Nanobody design against a bacterial SH3 domain from Anaerostipes hadrus

A leucine on one strand of this bacterial SH3 domain from Anaerostipes hadrus marks the binding site, which also takes in a loop bearing asparagines and a nonpolar loop of isoleucine, proline and alanine. All structures and outcomes here come from computation, and no affinity has been measured.

Target sequence: MKATVCNCEKLCVRANPSKDSNVLTIIDVDTVLECELGESTDWCSITKINGIPAIGYCMSRYLKTDESNNRKEVKHG

Starting nanobody: QVQLVETGGGLVQPGGSLRLSCTASGFTFSSYSMTWYRQAPGKQRELVAVISDDGKTTNYTDSVRGRFTISRDNTKNMVYLQMNSLKPEDTAVYYCNVYVRQSWGQGTQVTVSS

Co-folded model of the target and the binder:
């Protein structure tokens, strides 16, 4: 599914679906992802970042999808 | 400006090994996660492996897990891909890049054939 980073200025992309996992990169608000929800709905498995194939995970609460338009404005620095 | 030069490709028999190298310049190499991609003729480019900026965390696409190892040397601005137990389906041009960056080098050809 396509999703867009929201509710934060910057979002960590992590190697595994855990807050203790190493950060692979940091992406900005409004970055477009393709991702899949696993059995845990707290983490999305990233397949593309800005159209570029990727492997990584980010927290689903910071993503807005086409069907879920629950975006809230959050700005950090 | 970012420059990435891939070397180490060649012709190898199935079951063989190769080690690819990537020399990076024009940016602060140690601040970025690095990736290897590959593209076979007539196919879309696919991600093979990723390594964190400090080299401690890696991940792989399922088709290469257990056979390929990504590594880096931040003192030399180098990324490596050790490829073991090579199969014909590993035949492709291999590219290194900064994680999720769109600019590409020329790549290095790997051909696995008997």
């Amino acid at each position: 599914m396509k999703a867009t980073v929201c509710n934060c200025e910057k979002l960590c992309v992590r190697a595994n679906p855990s807050k203790d996992s190493n950060v692979l990169t940091i992406i900005d608000v409004d970055t477009v992802l393709e991702c899949e929800l696993g059995e845990s709905t707290d983490w999305c498995s990233i397949t593309k970042i800005n159209g570029i194939p990727a492997i990584g995970y980010c927290m689903s609460r910071y993503l807005k999808t086409d069907e879920s338009n629950n975006r809230k404005e959050v700005k950090h620095g | 400006q970012v420059q990435l030069v891939e070397t180490g490709g060649g012709l190898v028999q199935p079951g063989g090994s190769l080690r690819l190298s990537c020399t990076a310049s024009g940016f602060t190499f140690s601040s970025y996660s690095m990736t290897w991609y590959r593209q076979a003729p007539g196919k879309q480019r696919e991600l093979v492996a990723v390594i964190s900026d400090d080299g401690k965390t890696t991940n792989y696409t399922d088709s290469v897990r257990g056979r390929f190892t990504i590594s880096r040397d931040n003192t030399k601005n180098m990324v490596y891909l050790q490829m073991n137990s090579l199969k014909p389906e590993d035949t492709a041009v291999y590219y290194c890049n900064v994680y999720v960056r769109q600019s590409w080098g020329q790549g290095t050809q790997v051909t696995v054939s008997s």

Numbering runs sequentially along each chain, without an antibody scheme. In the starting model, binder S33, V50 and Y99 meet that leucine, target L24. Framework residues Y37 and L47 cover the target loop from I52 to I55, and T57 in CDR2 reaches target A15 and N22. Each design is made from, and compared with, the best so far, called the parent.

The first design mutates S to F at position 33 in CDR1 and Y to W at position 99 in CDR3, and predicted affinity is lower. Both original residues rest on target L24 and hydrogen bond to the target backbone. The larger rings may crowd this area, but the model gives no reliable pose to check.

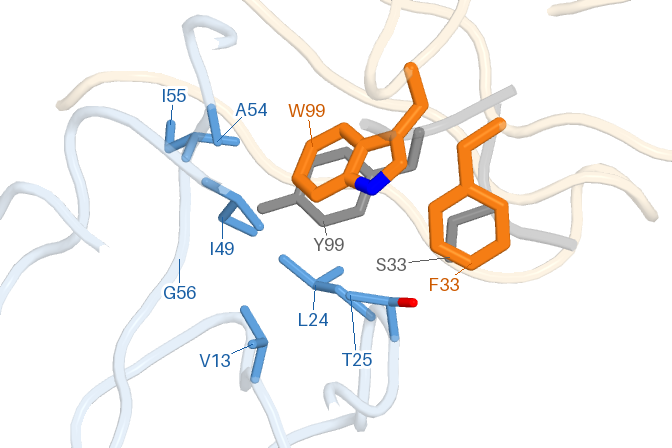
S to F at position 33 and Y to W at position 99, with old side chains gray, new ones orange and target residues, including L24 and I55, blue. In every panel, a dashed line is a polar contact in that particular model; the text goes by what most predictions agree on, which may be fewer bonds.

With S to T at position 33 and N to M at position 59 in CDR2, predicted binding is greatly improved. Binder T33 keeps serine's packing and backbone hydrogen bond with target L24. M59 touches target A15 as well as I55, while binder V50 leaves target L24 and T57 loosens against target N22. Methionine plausibly suits this nonpolar patch better than an amide, though the two mutations share the credit. This design becomes the parent.

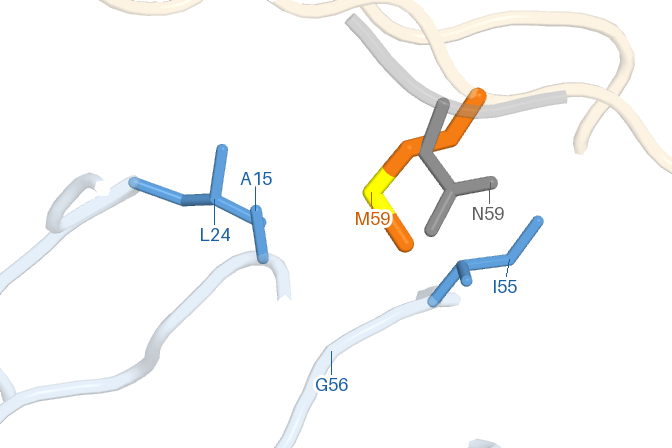
N to M at position 59, beside target A15, L24 and I55.

Mutating T to D at position 57 is predicted to be helpful. Threonine only grazes target A15 and N22 in the parent, whereas aspartate sits against both and hydrogen bonds to N22. Binder D54 also replaces S52 as a partner of that asparagine, and M59 reaches target L24. The target amide probably makes a good donor for the carboxylates. D57 is carried forward.

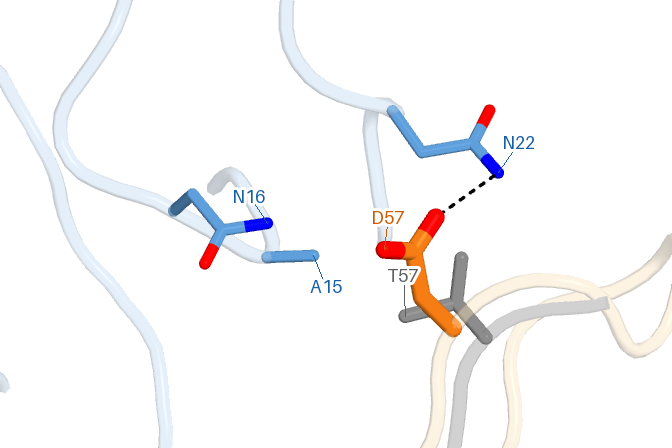
T to D at position 57, with target A15, N16 and N22.

D to Y at position 54, together with M to N at position 59, gives much lower predicted affinity. Y54 has no lasting contact to replace the hydrogen bond to target N22, and N59 retains target I55 but gives up A15 and L24. Binder Y37 also loses its packing against target P53. A new bond from D57 to the backbone of target N22 apparently cannot compensate.

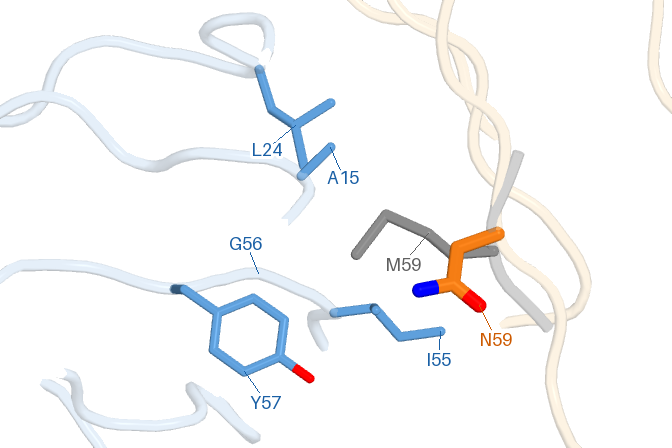
M to N at position 59, near target A15, L24 and I55.

V to M at position 100 in CDR3 reduces predicted binding. Either side chain lies against target I49 and I52, so the contacts do not explain the difference. A compact, branched residue may fit here more easily than a long, flexible one.

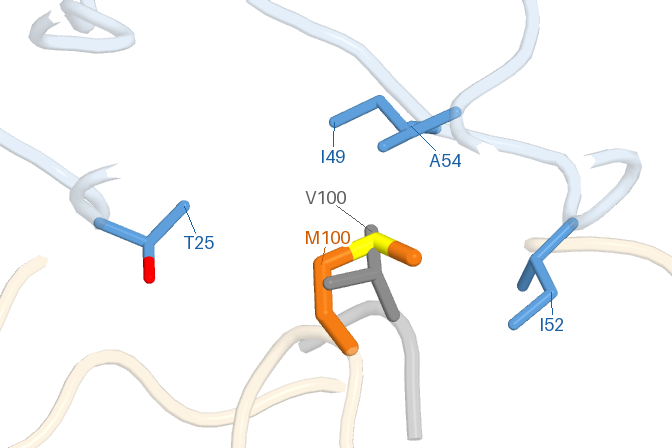
V to M at position 100, with target I49 and I52.

Combining D to Y at position 54 with Y to V at position 99 is predicted to be very harmful. In the parent, D54 bonds to target N22, while Y99 spans target V13, L24, T25, I49 and A54 and bonds to the I55 backbone. Valine seems too short to do this, although the variant cannot be placed with confidence.

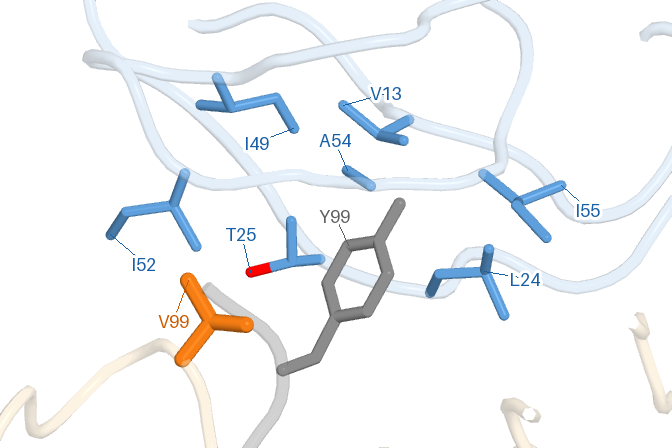
Y to V at position 99, laid onto the parent's pose among target V13, L24, T25, I49 and I55.

For D to N at position 54 with V to H at position 100, predicted affinity is much lower. N54 merely brushes target N22, where aspartate makes a hydrogen bond. H100 keeps target I49 but trades I52 for N50. Either the weaker acceptor or the polar ring beside the isoleucines could be responsible.

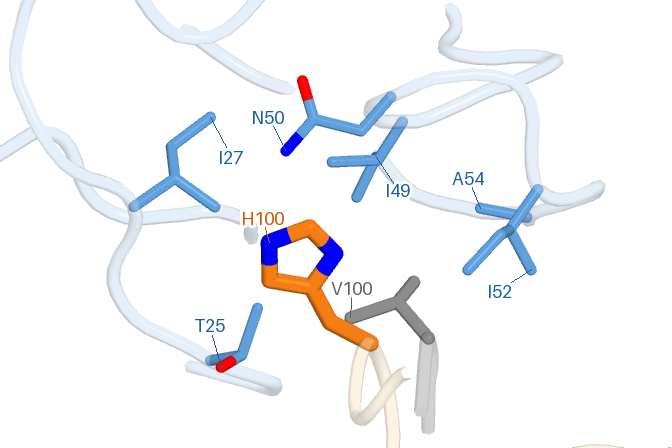
V to H at position 100, near target I49, N50 and I52.

When M to L at position 59 accompanies Y to I at position 99, predicted binding is sharply reduced. The parent's residues both contact target L24 and I55, and no dependable pose emerges for their replacements. Since both new side chains are hydrophobic, that property alone appears insufficient for this pair of positions.

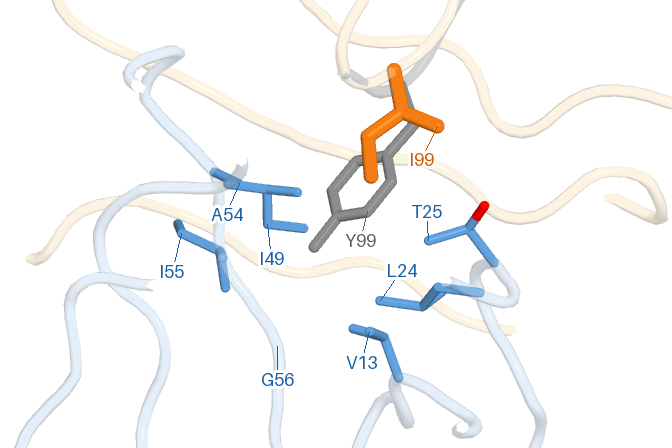
Y to I at position 99, among target V13, L24, I49 and I55.

Y to E at position 99, on its own, makes predicted affinity much lower. Glutamate touches and hydrogen bonds to target T25 but abandons tyrosine's other partners. Binder D54 also loses its bond to target N22, and M59 its contact with target L24. A charge is probably a poor match for this largely nonpolar surface, and the losses in CDR2 suggest that tyrosine helps seat the whole nanobody.

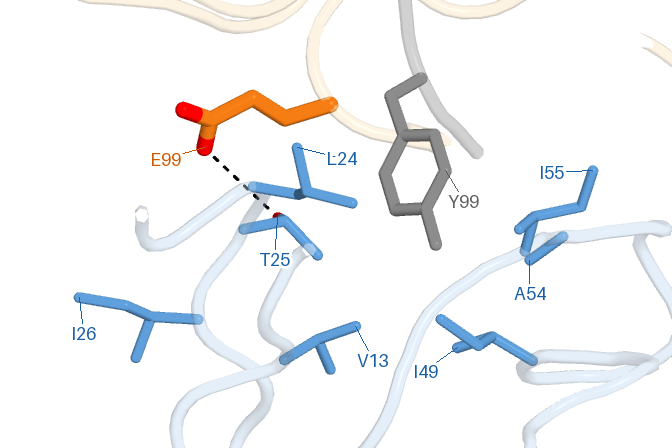
Y to E at position 99, with target L24, T25 and I55.

R to F at position 101 in CDR3 is predicted to be harmful. Arginine and phenylalanine alike only skim target I52, so direct contacts offer no explanation.

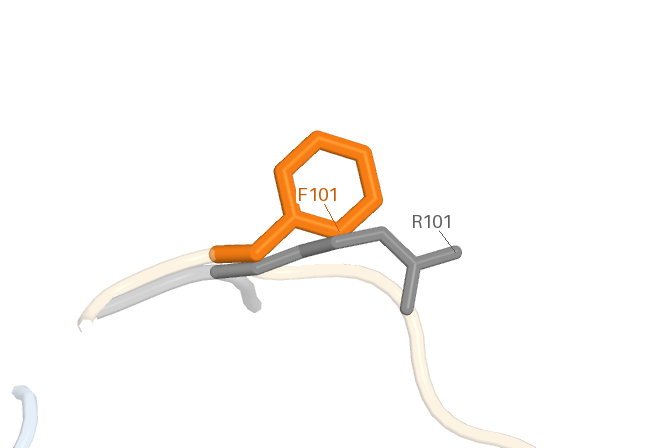
R to F at position 101, with no target residue close enough to draw.

After S to D at position 52 in CDR2, predicted affinity is lower. Serine sits at the fringe of target N22 and L24. Aspartate gains a hydrogen bond to N22, but binder D54 loses its own. With D54 and D57 already there, another carboxylate may compete for the same amide and repel its neighbours.

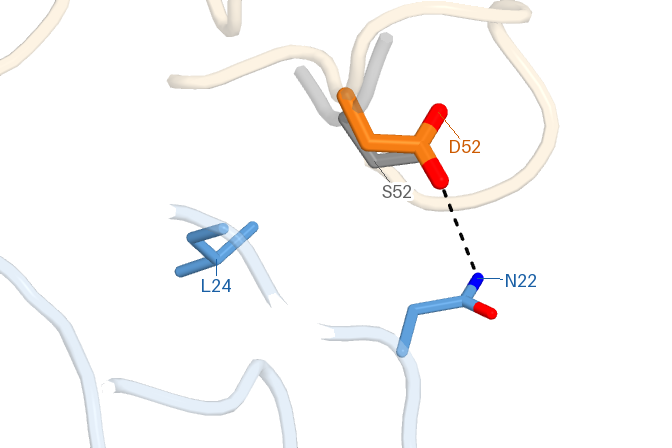
S to D at position 52, beside target N22 and L24.

Pairing S to I at position 52 with D to Q at position 54 greatly reduces predicted binding. The new isoleucine presses against target N22, but glutamine loses aspartate's hydrogen bond and finds no stable partner. Binder D57 also comes away from target A15, and V100 from target I52. Nonpolar contact with the asparagine looks like a poor exchange for a polar bond.

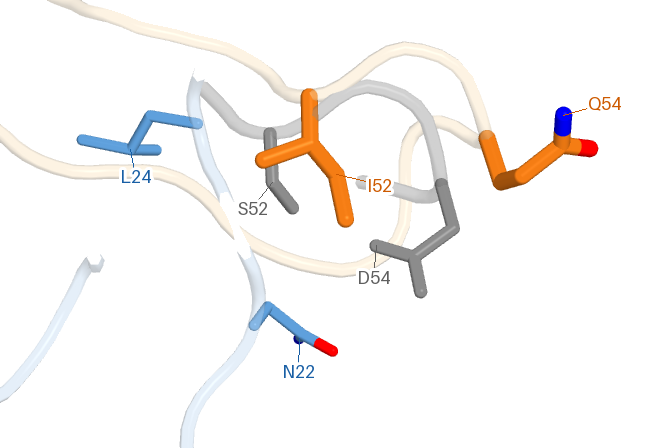
S to I at position 52 and D to Q at position 54, with target N22 and L24.

A design with S to V at position 52 and K to L at position 56 has lower predicted affinity. Valine settles against target N22, while leucine loses lysine's faint contact with it. Although binder D54 and D57 are unchanged, the former loses its bond to target N22 and the latter its packing on target A15. Extra bulk at position 52 may displace them, but the two mutations are not separated.

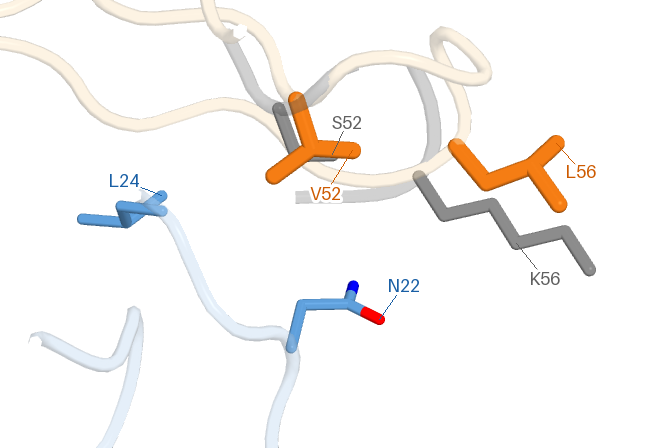
S to V at position 52 and K to L at position 56, near target N22 and L24.

With R to Y at position 101, predicted binding is reduced. Tyrosine, like arginine, hardly reaches target I52. As with phenylalanine, the cause is not visible in the contacts and might involve charge or the shape of CDR3.

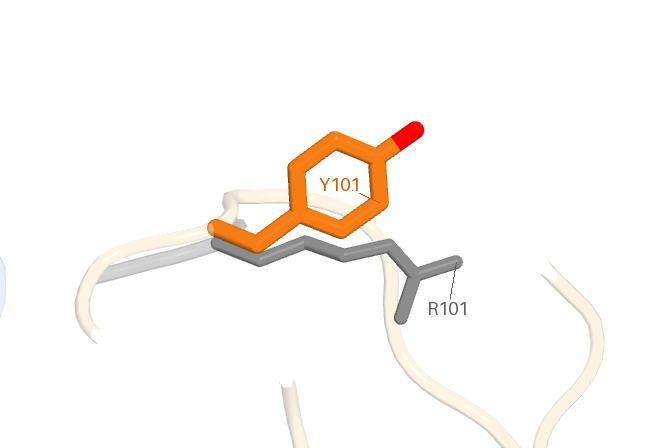
R to Y at position 101, with no target residue near enough to appear.

D to Y at position 57 plus V to H at position 100 is predicted to be strongly harmful. The design removes both a carboxylate bonded to target N22 and a compact contact with target I49 and I52. Its pose is too uncertain to show what either ring does instead.

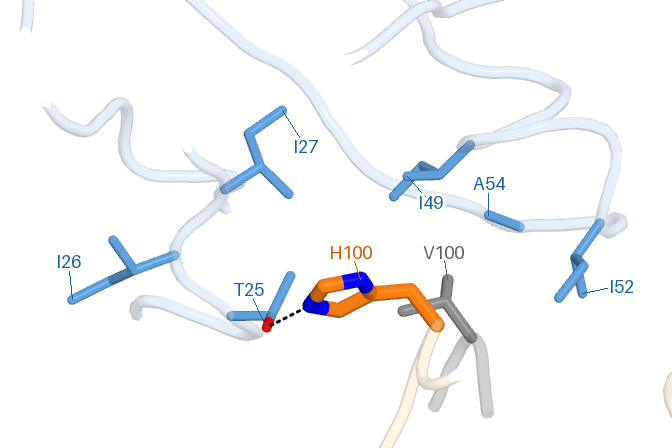
V to H at position 100, with target T25, I49, I52 and A54.

Mutating V to T at position 50 in CDR2 and Q to D at position 102 in CDR3 gives higher predicted affinity. Neither residue at position 50 holds a persistent target contact, and D102 lies against target I52 as glutamine does. These contacts leave the gain unexplained, and it cannot be assigned to either mutation. Both pass into the new parent.

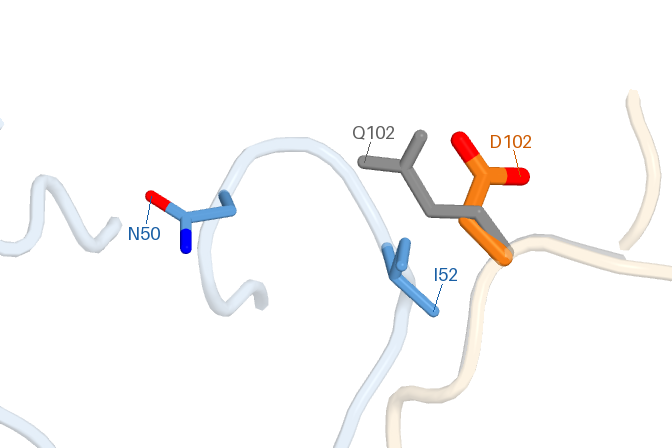
Q to D at position 102, beside target N50 and I52.

When S to I at position 52 is joined by Y to V at position 99, predicted affinity is far lower. No trustworthy pose results. Serine contributes little direct contact, whereas tyrosine covers target V13, L24, T25 and A54 and bonds to the I55 backbone. Losing the ring is a likely cause, though bulk at position 52 may add to it.

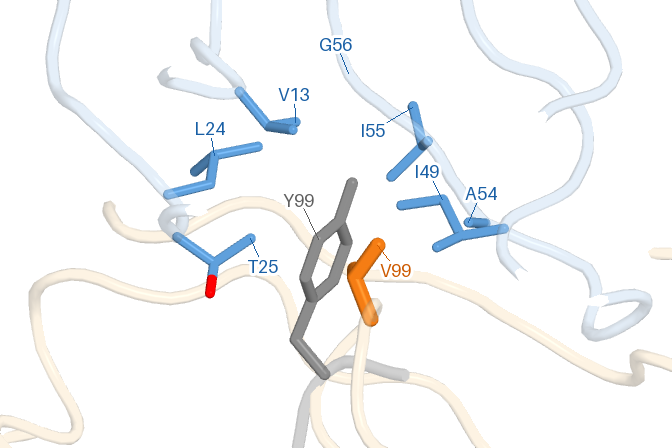
Y to V at position 99, among target V13, L24, T25, A54 and I55.

Y to W at position 99 with R to W at position 101 leaves predicted binding much reduced. The parent's R101 is peripheral, near target I52, while Y99 is central, and the model cannot place the variant reliably. Tryptophan is aromatic but larger than tyrosine and lacks its hydroxyl, so it may fit poorly. Position 101 could also contribute, given the other aromatics tried there.

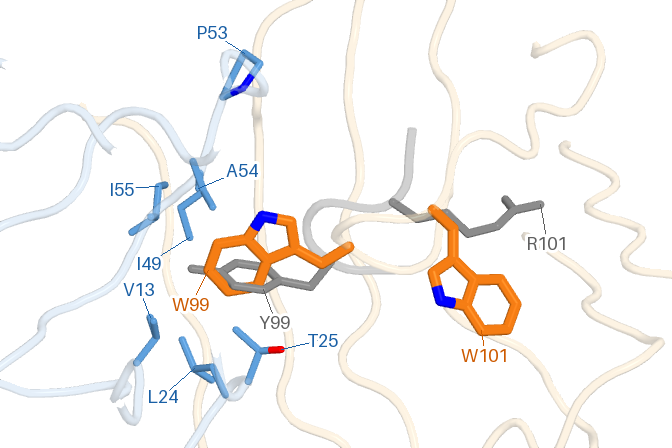
Y to W at position 99 and R to W at position 101, with target L24, T25, I49 and I55.

The best design overall carries S to T at position 33, V to T at position 50, T to D at position 57, N to M at position 59 and Q to D at position 102. Its predicted affinity is much higher than that of the starting nanobody, and its interface is modelled with moderate confidence.

Final sequence: QVQLVETGGGLVQPGGSLRLSCTASGFTFSSYTMTWYRQAPGKQRELVATISDDGKDTMYTDSVRGRFTISRDNTKNMVYLQMNSLKPEDTAVYYCNVYVRDSWGQGTQVTVSS

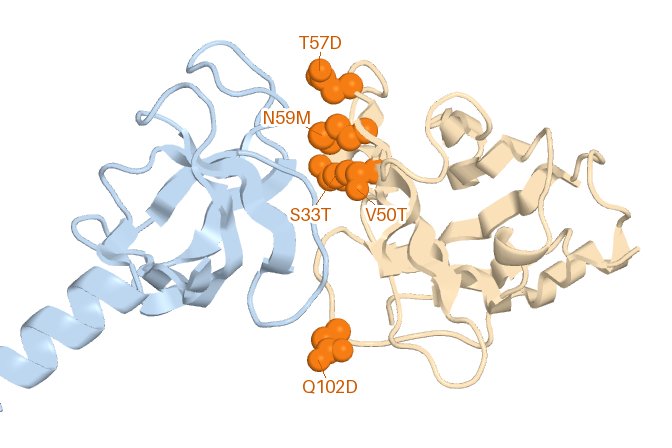
The final complex, with the target pale blue, the binder pale orange and side chains that differ from the start as orange spheres.

The predictions favor a binder that covers the nonpolar surface around target L24 and I55. Tyrosine at position 99 provides broad packing and a backbone hydrogen bond, and every design replacing it fares worse. Methionine at 59 and threonine at 33, favored as a pair, add contact from target A15 to I55 and preserve the bond to the L24 backbone. Binder Y37 and L47 cover the target's nonpolar loop, though alternatives are untested, and valine is preferred at 100 beside target I49.

At target N22, the predictions favor aspartates at binder positions 54 and 57, the latter also bonding to target N16 in the final model, with a small serine left at 52. Binder T50 and D102 are favored together for reasons that remain unclear. The models argue against bulk or another negative charge at 52, larger side chains at 100 and aromatics in place of R101.